Q: A proline set within a helix, with a tyrosine beside it, marks one face of the CRISPR system Cms protein Csm2 from an unclassified Candidatus Margulisiibacteriota organism. The binder is a 65-residue, two-helix miniprotein.

The target, possibly a single domain: MENIKEEIIVVEIVFWKDKGKQQITIDLFSVKAEEIIKSISFKDNRGNEKRELDKNQIRRFYNDVVVISSKINNAKDKELEFEKQLPYLNMINAKVAYSKARKLITGDNFSDYIKKSIQQVNDLDDFKVFCSLFESVIAYFGK

The starting binder: MSEESEKEKALRAFYKAARELLKAAFSIFDELVEEGEDEEVIDEFLDVMERMQRVFQKVADRLEE

Predicted starting complex, target first:
Amino acid sequence: MENIKEEIIVVEIVFWKDKGKQQITIDLFSVKAEEIIKSISFKDNRGNEKRELDKNQIRRFYNDVVVISSKINNAKDKELEFEKQLPYLNMINAKVAYSKARKLITGDNFSDYIKKSIQQVNDLDDFKVFCSLFESVIAYFGK
Amino acid sequence: MSEESEKEKALRAFYKAARELLKAAFSIFDELVEEGEDEEVIDEFLDVMERMQRVFQKVADRLEE
């Protein structure tokens, strides 16, 4: 028996055009953020546009990120605080997966975006990009 | 300084271990969700993960005082 999961159509997310030069991927916070919102959007049986999760759900996940960001920004040693907080990003992944299991999230594209984004966070610069991207996704969600 | 203080060294080791533990726990949790595991097992696993996070945070906060 193969253990191949259903293939998920995912938005490709790459944080850096050139990390050594601190060059973030062009249009990451605009075009890519809009692509992410489009990927979690679908039409129901009546042709109405729906999304995998509602505004309250996505804001709650974002609030978890804001708490982590606030702790890092307020710390005297921000690098040490980042190392302290990095393990807790995986709890966001778990909460998203749990919401999906409970049918509170319909589909796999939001969870894939979160997993792929968190996988790219290895240092504080990555975390700042992750936060900015998530904030941009929230902004496009409000449309 | 070629070495950090003993406290700082212990904190970094603890953060690394916590990261690895939570990453591994999530990997298993994600697989159980994908396989459609029993809802009660999923609920209990998430509760354990949340408790680990809370304890790790409390310990880290005390060690940084």

Where does the evidence come from?

A: Every structure and binding effect here is computed, not measured. Each step is compared with the incumbent, the best design so far. The starting binder has no reliable modelled position on the target.

Q: If we swap in F29Y/Q57M, one substitution in each binder helix, does the hold change?

A: Neither original residue has known contacts. Yes, the predicted hold weakens. The binder remains unplaced, so no contact explains why.

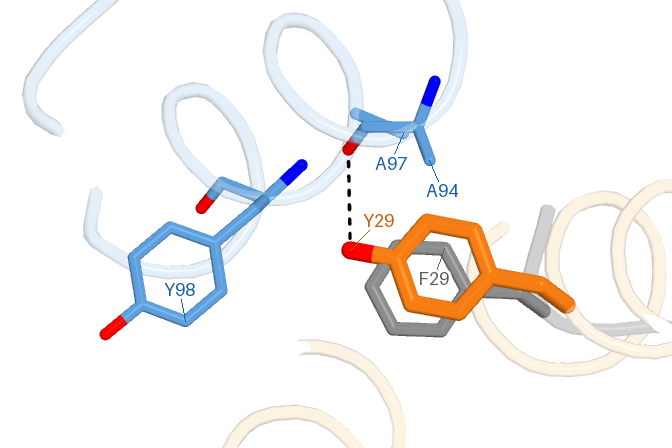
F29Y near target Ala94, Ala97 and Tyr98, with the old side chain gray, the new one orange and target residues blue. The close-ups each come from a single predicted structure, whose polar contacts are dashed; some don't hold up in repeat predictions, and the text doesn't count them.

Q: Does I42Y/L46V, in the second helix, enhance binding?

A: No, predicted binding falls. With no dependable pose before or after, neither substitution can be singled out.

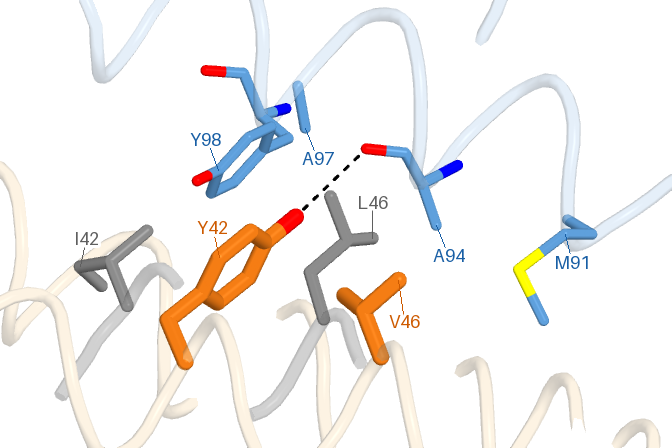
I42Y/L46V near target Met91, Ala94, Ala97 and Tyr98.

Q: Tell me what R12F, in the first helix, does to affinity.

A: It lowers predicted affinity. Neither the arginine nor the aromatic ring has trustworthy contacts to interpret.

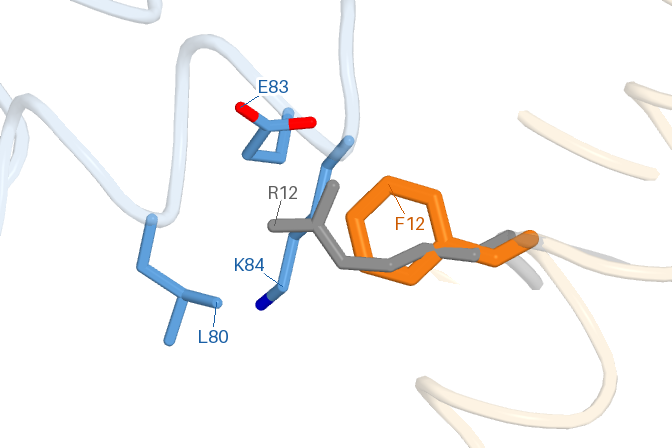
R12F near target Leu80, Glu83 and Lys84, with the old binder laid onto the new pose.

Q: With D61A, late in the second helix, does the binder hold on differently?

A: Yes, it is predicted to lose hold. A negative charge goes, and the placement stays uncertain.

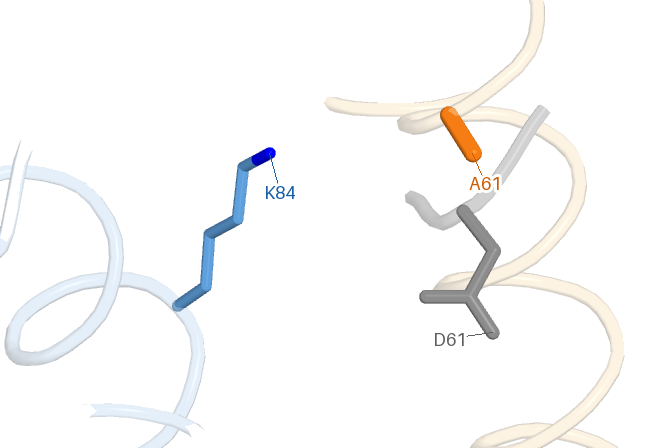
D61A near target Lys84.

Q: Does F29W/L46P enhance binding?

A: No, modelled binding drops, and the pose is still unresolved. Proline may disturb the second helix, but its effect is not separated from tryptophan's.

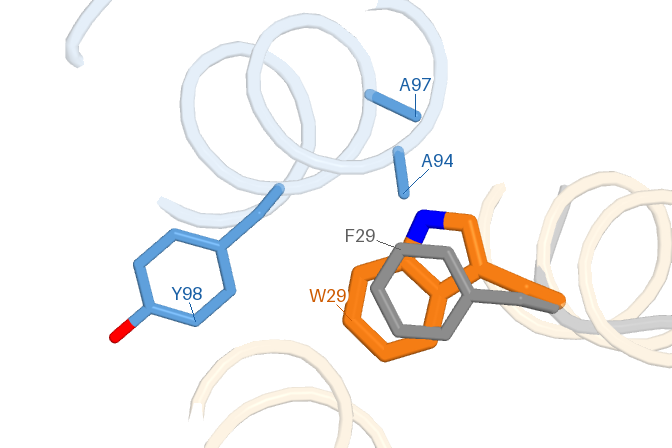
F29W near target Ala94, Ala97 and Tyr98.

Q: What does E34L, in the first helix, do to affinity?

A: It lowers computed affinity. Trading an acid for a hydrophobic side chain leaves the binder unsettled, with no visible cause.

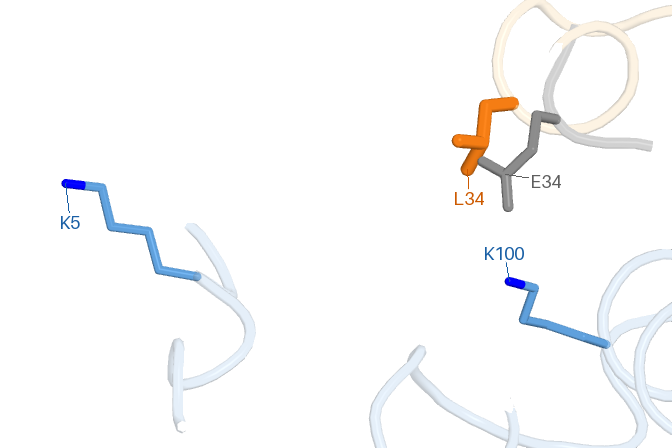
E34L near target Lys5 and Lys100.

Q: If we swap in R19N, also in the first helix, is the hold any different?

A: Arg19 has no established partner. Yes, the predicted hold is far better, and the binder takes a definite position. Asn19 rests against target Leu86 and Pro87 and hydrogen-bonds to Asn90. A short, neutral amide probably fits where a long, charged arginine cannot. This variant becomes the incumbent.

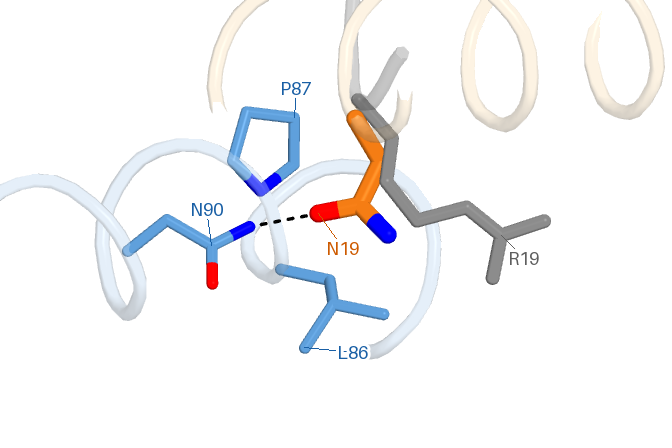
R19N beside target Leu86, Pro87 and Asn90.

Q: Does L22H enhance binding?

A: Binder Leu22 lies against target Pro87. No, the substitution reduces predicted binding. His22 keeps that contact and adds Met91, while binder Gln53 also reaches Pro87. Despite the added contacts, a polar ring probably suits this hydrophobic patch less than leucine does.

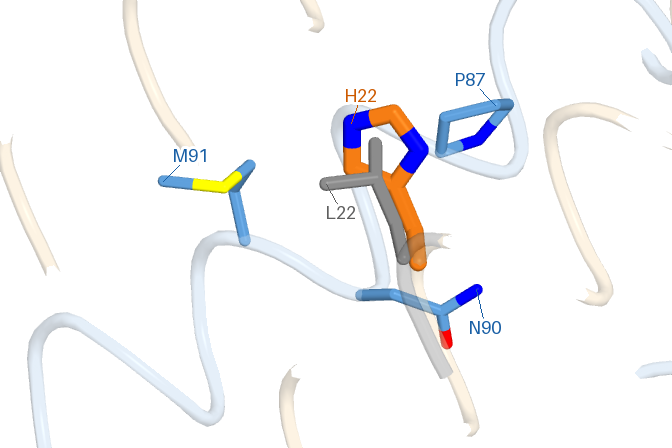
L22H beside target Pro87, Asn90 and Met91.

Q: Tell me what L46Y/Q53E does to affinity.

A: In the second helix, Leu46 touches target Ala94 and Tyr98, and Gln53 touches Tyr88 and Met91. The pair raises predicted affinity. Tyr46 extends the coverage to Met91 and Lys95, while Glu53 keeps glutamine's partners. Binder Ala18 gains Pro87 and Gln57 gains a backbone hydrogen bond with Tyr88, although Glu39 loses its salt bridge to target Arg102. The larger ring plausibly fills the surface better, but neither substitution is tested alone. Both join Asn19 in the incumbent.

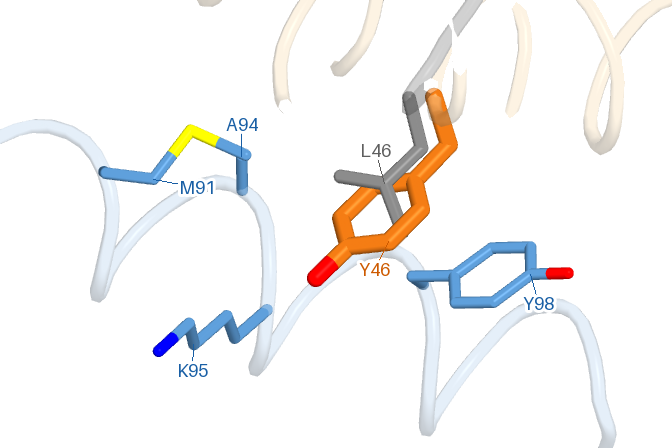
L46Y beside target Met91, Ala94, Lys95 and Tyr98.

Q: With F56H, does the binder hold on differently?

A: Phe56, in the second helix, only grazes target Tyr88. Yes, the predicted hold is far weaker, and the pose becomes unreliable. So light a contact hardly explains that; phenylalanine may instead support the binder's own core.

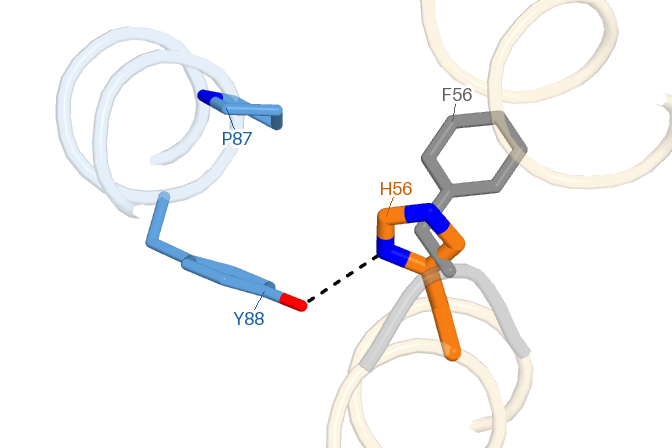
F56H near target Pro87 and Tyr88.

Q: Does Q57P enhance binding?

A: Binder Gln57 leans on target Tyr88 and shares that backbone hydrogen bond with it. No, predicted binding declines. Pro57 merely brushes Tyr88. Binder Phe56 gains Pro87, but Ala18 loses it, and Tyr15 leaves Leu80 and Glu83. Proline probably distorts the helix and shifts the fit.

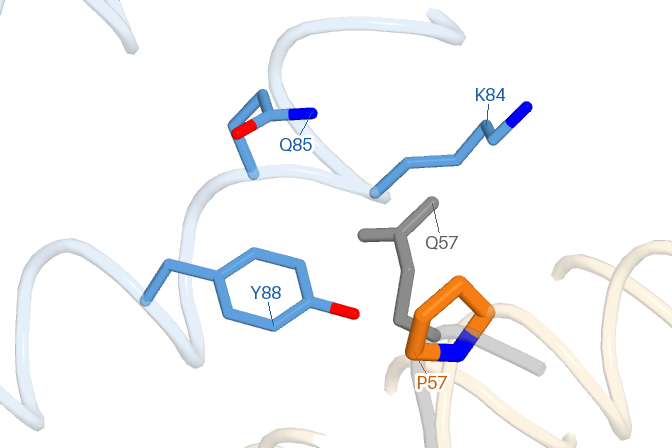
Q57P near target Lys84, Gln85 and Tyr88.

Q: What does Y15F/F56H do to affinity?

A: Tyr15, in the first helix, covers target Leu80, Glu83 and Lys84, while Phe56 skims Tyr88. The pair lowers predicted affinity sharply. Phe15 lacks the Leu80 contact, His56 still skims Tyr88, and binder Ala18 and Val33 lose Pro87 and Ala97 respectively. Histidine is the likely cause, given its large effect alone.

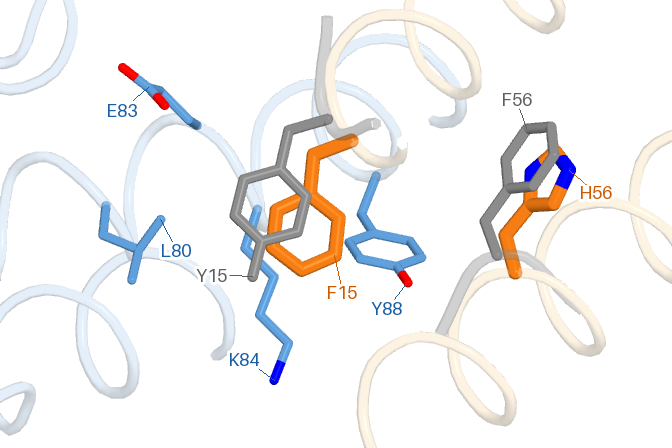
Y15F/F56H near target Leu80, Glu83, Lys84 and Tyr88.

Q: If we swap in F29L/E44A, does the hold change?

A: Binder Phe29 meets target Ala94, Ala97 and Tyr98; Glu44 has no lasting partner. Not really; the predicted hold is about the same. Leu29 keeps the alanines but not Tyr98, and Ala44 stays clear. Binder Ile42 gains Ala101 while Val33 loses Ala97. A smaller hydrophobic residue seems adequate here, at least in this pairing. The incumbent stays.

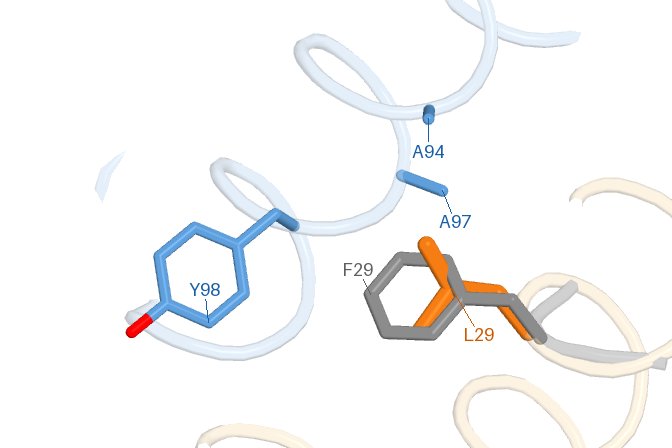
F29L beside target Ala94, Ala97 and Tyr98.

Q: Does Y15F alone enhance binding?

A: Tyr15 spans target Leu80, Glu83 and Lys84. No, predicted binding is essentially unaltered, and the incumbent keeps tyrosine. Phe15 makes the same contacts, so the hydroxyl appears dispensable. That further implicates His56 in the earlier pair.

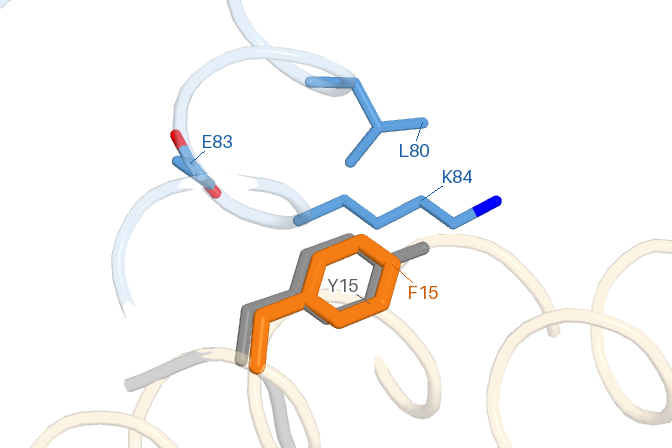
Y15F beside target Leu80, Glu83 and Lys84.

Q: Tell me what F26N/Y46W does to affinity.

A: Binder Phe26 sits against target Asn93, Ala94 and Lys115, and Tyr46 against Met91, Ala94, Lys95 and Tyr98. Predicted affinity falls steeply. Asn26 trades its packing for a hydrogen bond to the backbone of Asn90. Trp46 keeps tyrosine's partners, while binder Asp43 loses its packing against Tyr98 and Ala60 gains Lys84. Losing the ring at 26 is a plausible cause, though tryptophan's bulk may contribute.

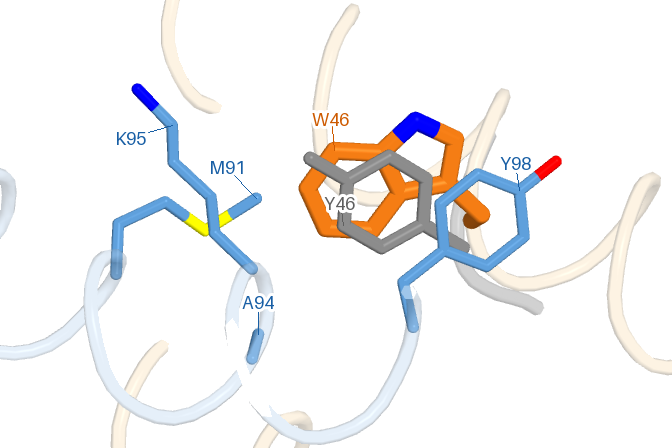
Y46W beside target Met91, Ala94, Lys95 and Tyr98.

Q: With A60L/E64D, does the binder hold on differently?

A: Near the binder's end, Ala60 just reaches target Lys84. Glu64 lies along that lysine and forms a salt bridge with it, close to the like-charged Glu81. Yes, the predicted hold is much weaker. Leu60 finds no steady partner, and Asp64 keeps the bridge without the packing. Binder Tyr15 loses Glu83 and Ala18 loses Pro87. Added bulk, a shorter acid or both may unseat this end.

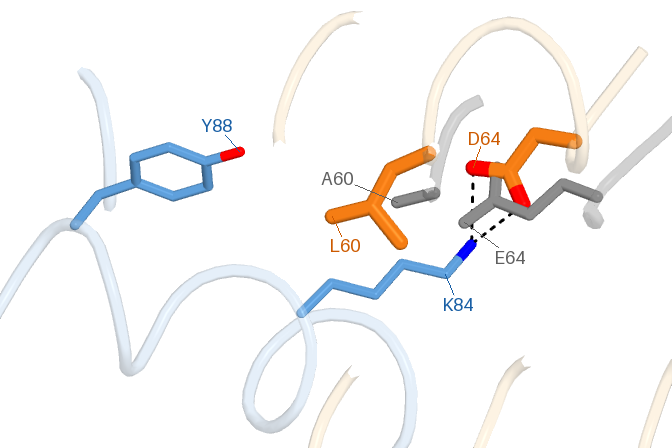
A60L/E64D near target Lys84 and Tyr88.

Q: Does Y46L/E53I enhance binding?

A: Binder Tyr46 spans target Met91, Ala94, Lys95 and Tyr98, and Glu53 touches Tyr88 and Met91. No, it greatly reduces predicted binding. Leu46 retains only Met91 and Tyr98, while Ile53 adds Pro87. In the first helix, Ala18 loses Pro87, Lys23 loses Asn90, and Phe26 trades Lys115 for Asn90. This fits a benefit from tyrosine's broad ring, though isoleucine may also displace the binder.

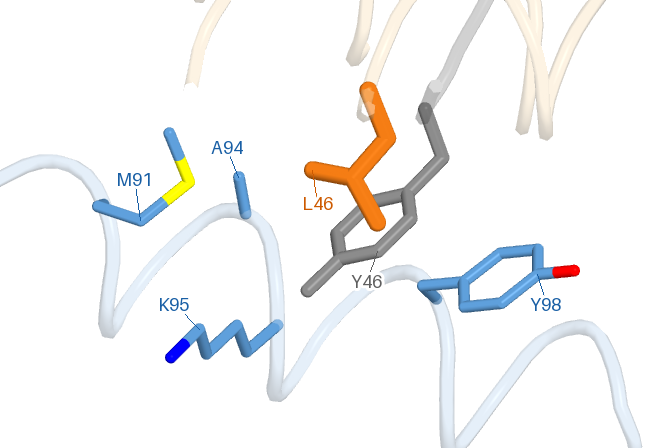
Y46L beside target Met91, Ala94, Lys95 and Tyr98.

Q: What does D30T do to affinity?

A: Asp30, in the first helix, forms a salt bridge with target Lys115. The substitution lowers predicted affinity substantially. Thr30 makes only glancing contact with Asn93 and Ala97. Binder Phe26 loses Lys115, Ala18 loses Pro87, and Glu34 loses its salt bridge to Lys100. The acid probably anchors this stretch, which neutral threonine cannot do.

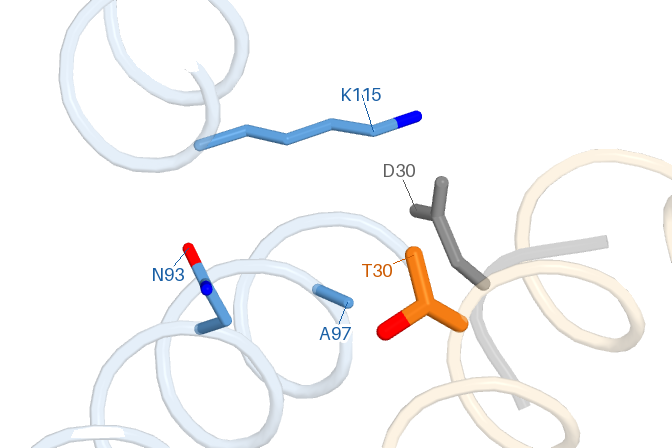
D30T near target Asn93, Ala97 and Lys115.

Q: Which design comes out best overall?

A: The one carrying R19N/L46Y/Q53E, predicted to bind far better than the start, with a confidently modelled interface.

Its sequence: MSEESEKEKALRAFYKAANELLKAAFSIFDELVEEGEDEEVIDEFYDVMERMERVFQKVADRLEE

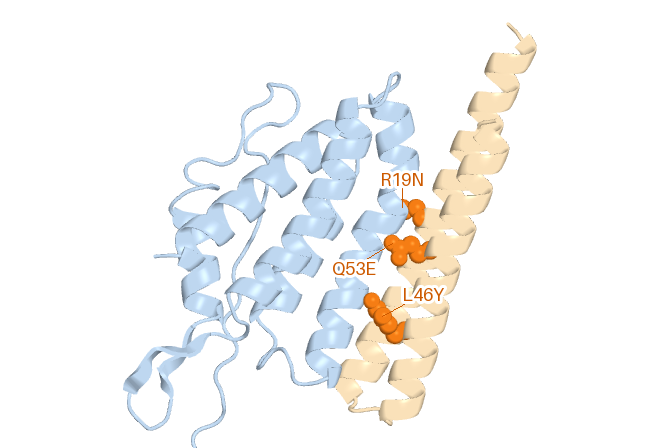
The final complex, with the target pale blue, the binder pale orange and side chains that differ from the start as orange spheres.

Q: What does this target want from a binder?

A: The predictions favor a hydrophobic centre with polar partners around it. Near target Pro87, they favor asparagine at binder position 19, bonding to Asn90, and leucine at 22. Along the stretch from target Met91 to Tyr98, they favor phenylalanine at 26, a hydrophobic residue at 29, and tyrosine at 46 together with glutamate at 53, although those preferences come from paired substitutions. Either tyrosine or phenylalanine serves at 15, and Gln57 supports the contact with target Tyr88.

At the edges, binder acids meet target lysines: Asp30 with Lys115, Glu34 with Lys100, and Asp61 and Glu64 with Lys84. Binder Arg12 pairs with target Glu83. Asp30 has the clearest support among these.

The predictions disfavor arginine at 19, histidine at 22 or 56, threonine at 30, proline in the second helix, and the combination of Leu60 with Asp64. They also favor keeping Phe56, even though it scarcely meets the target.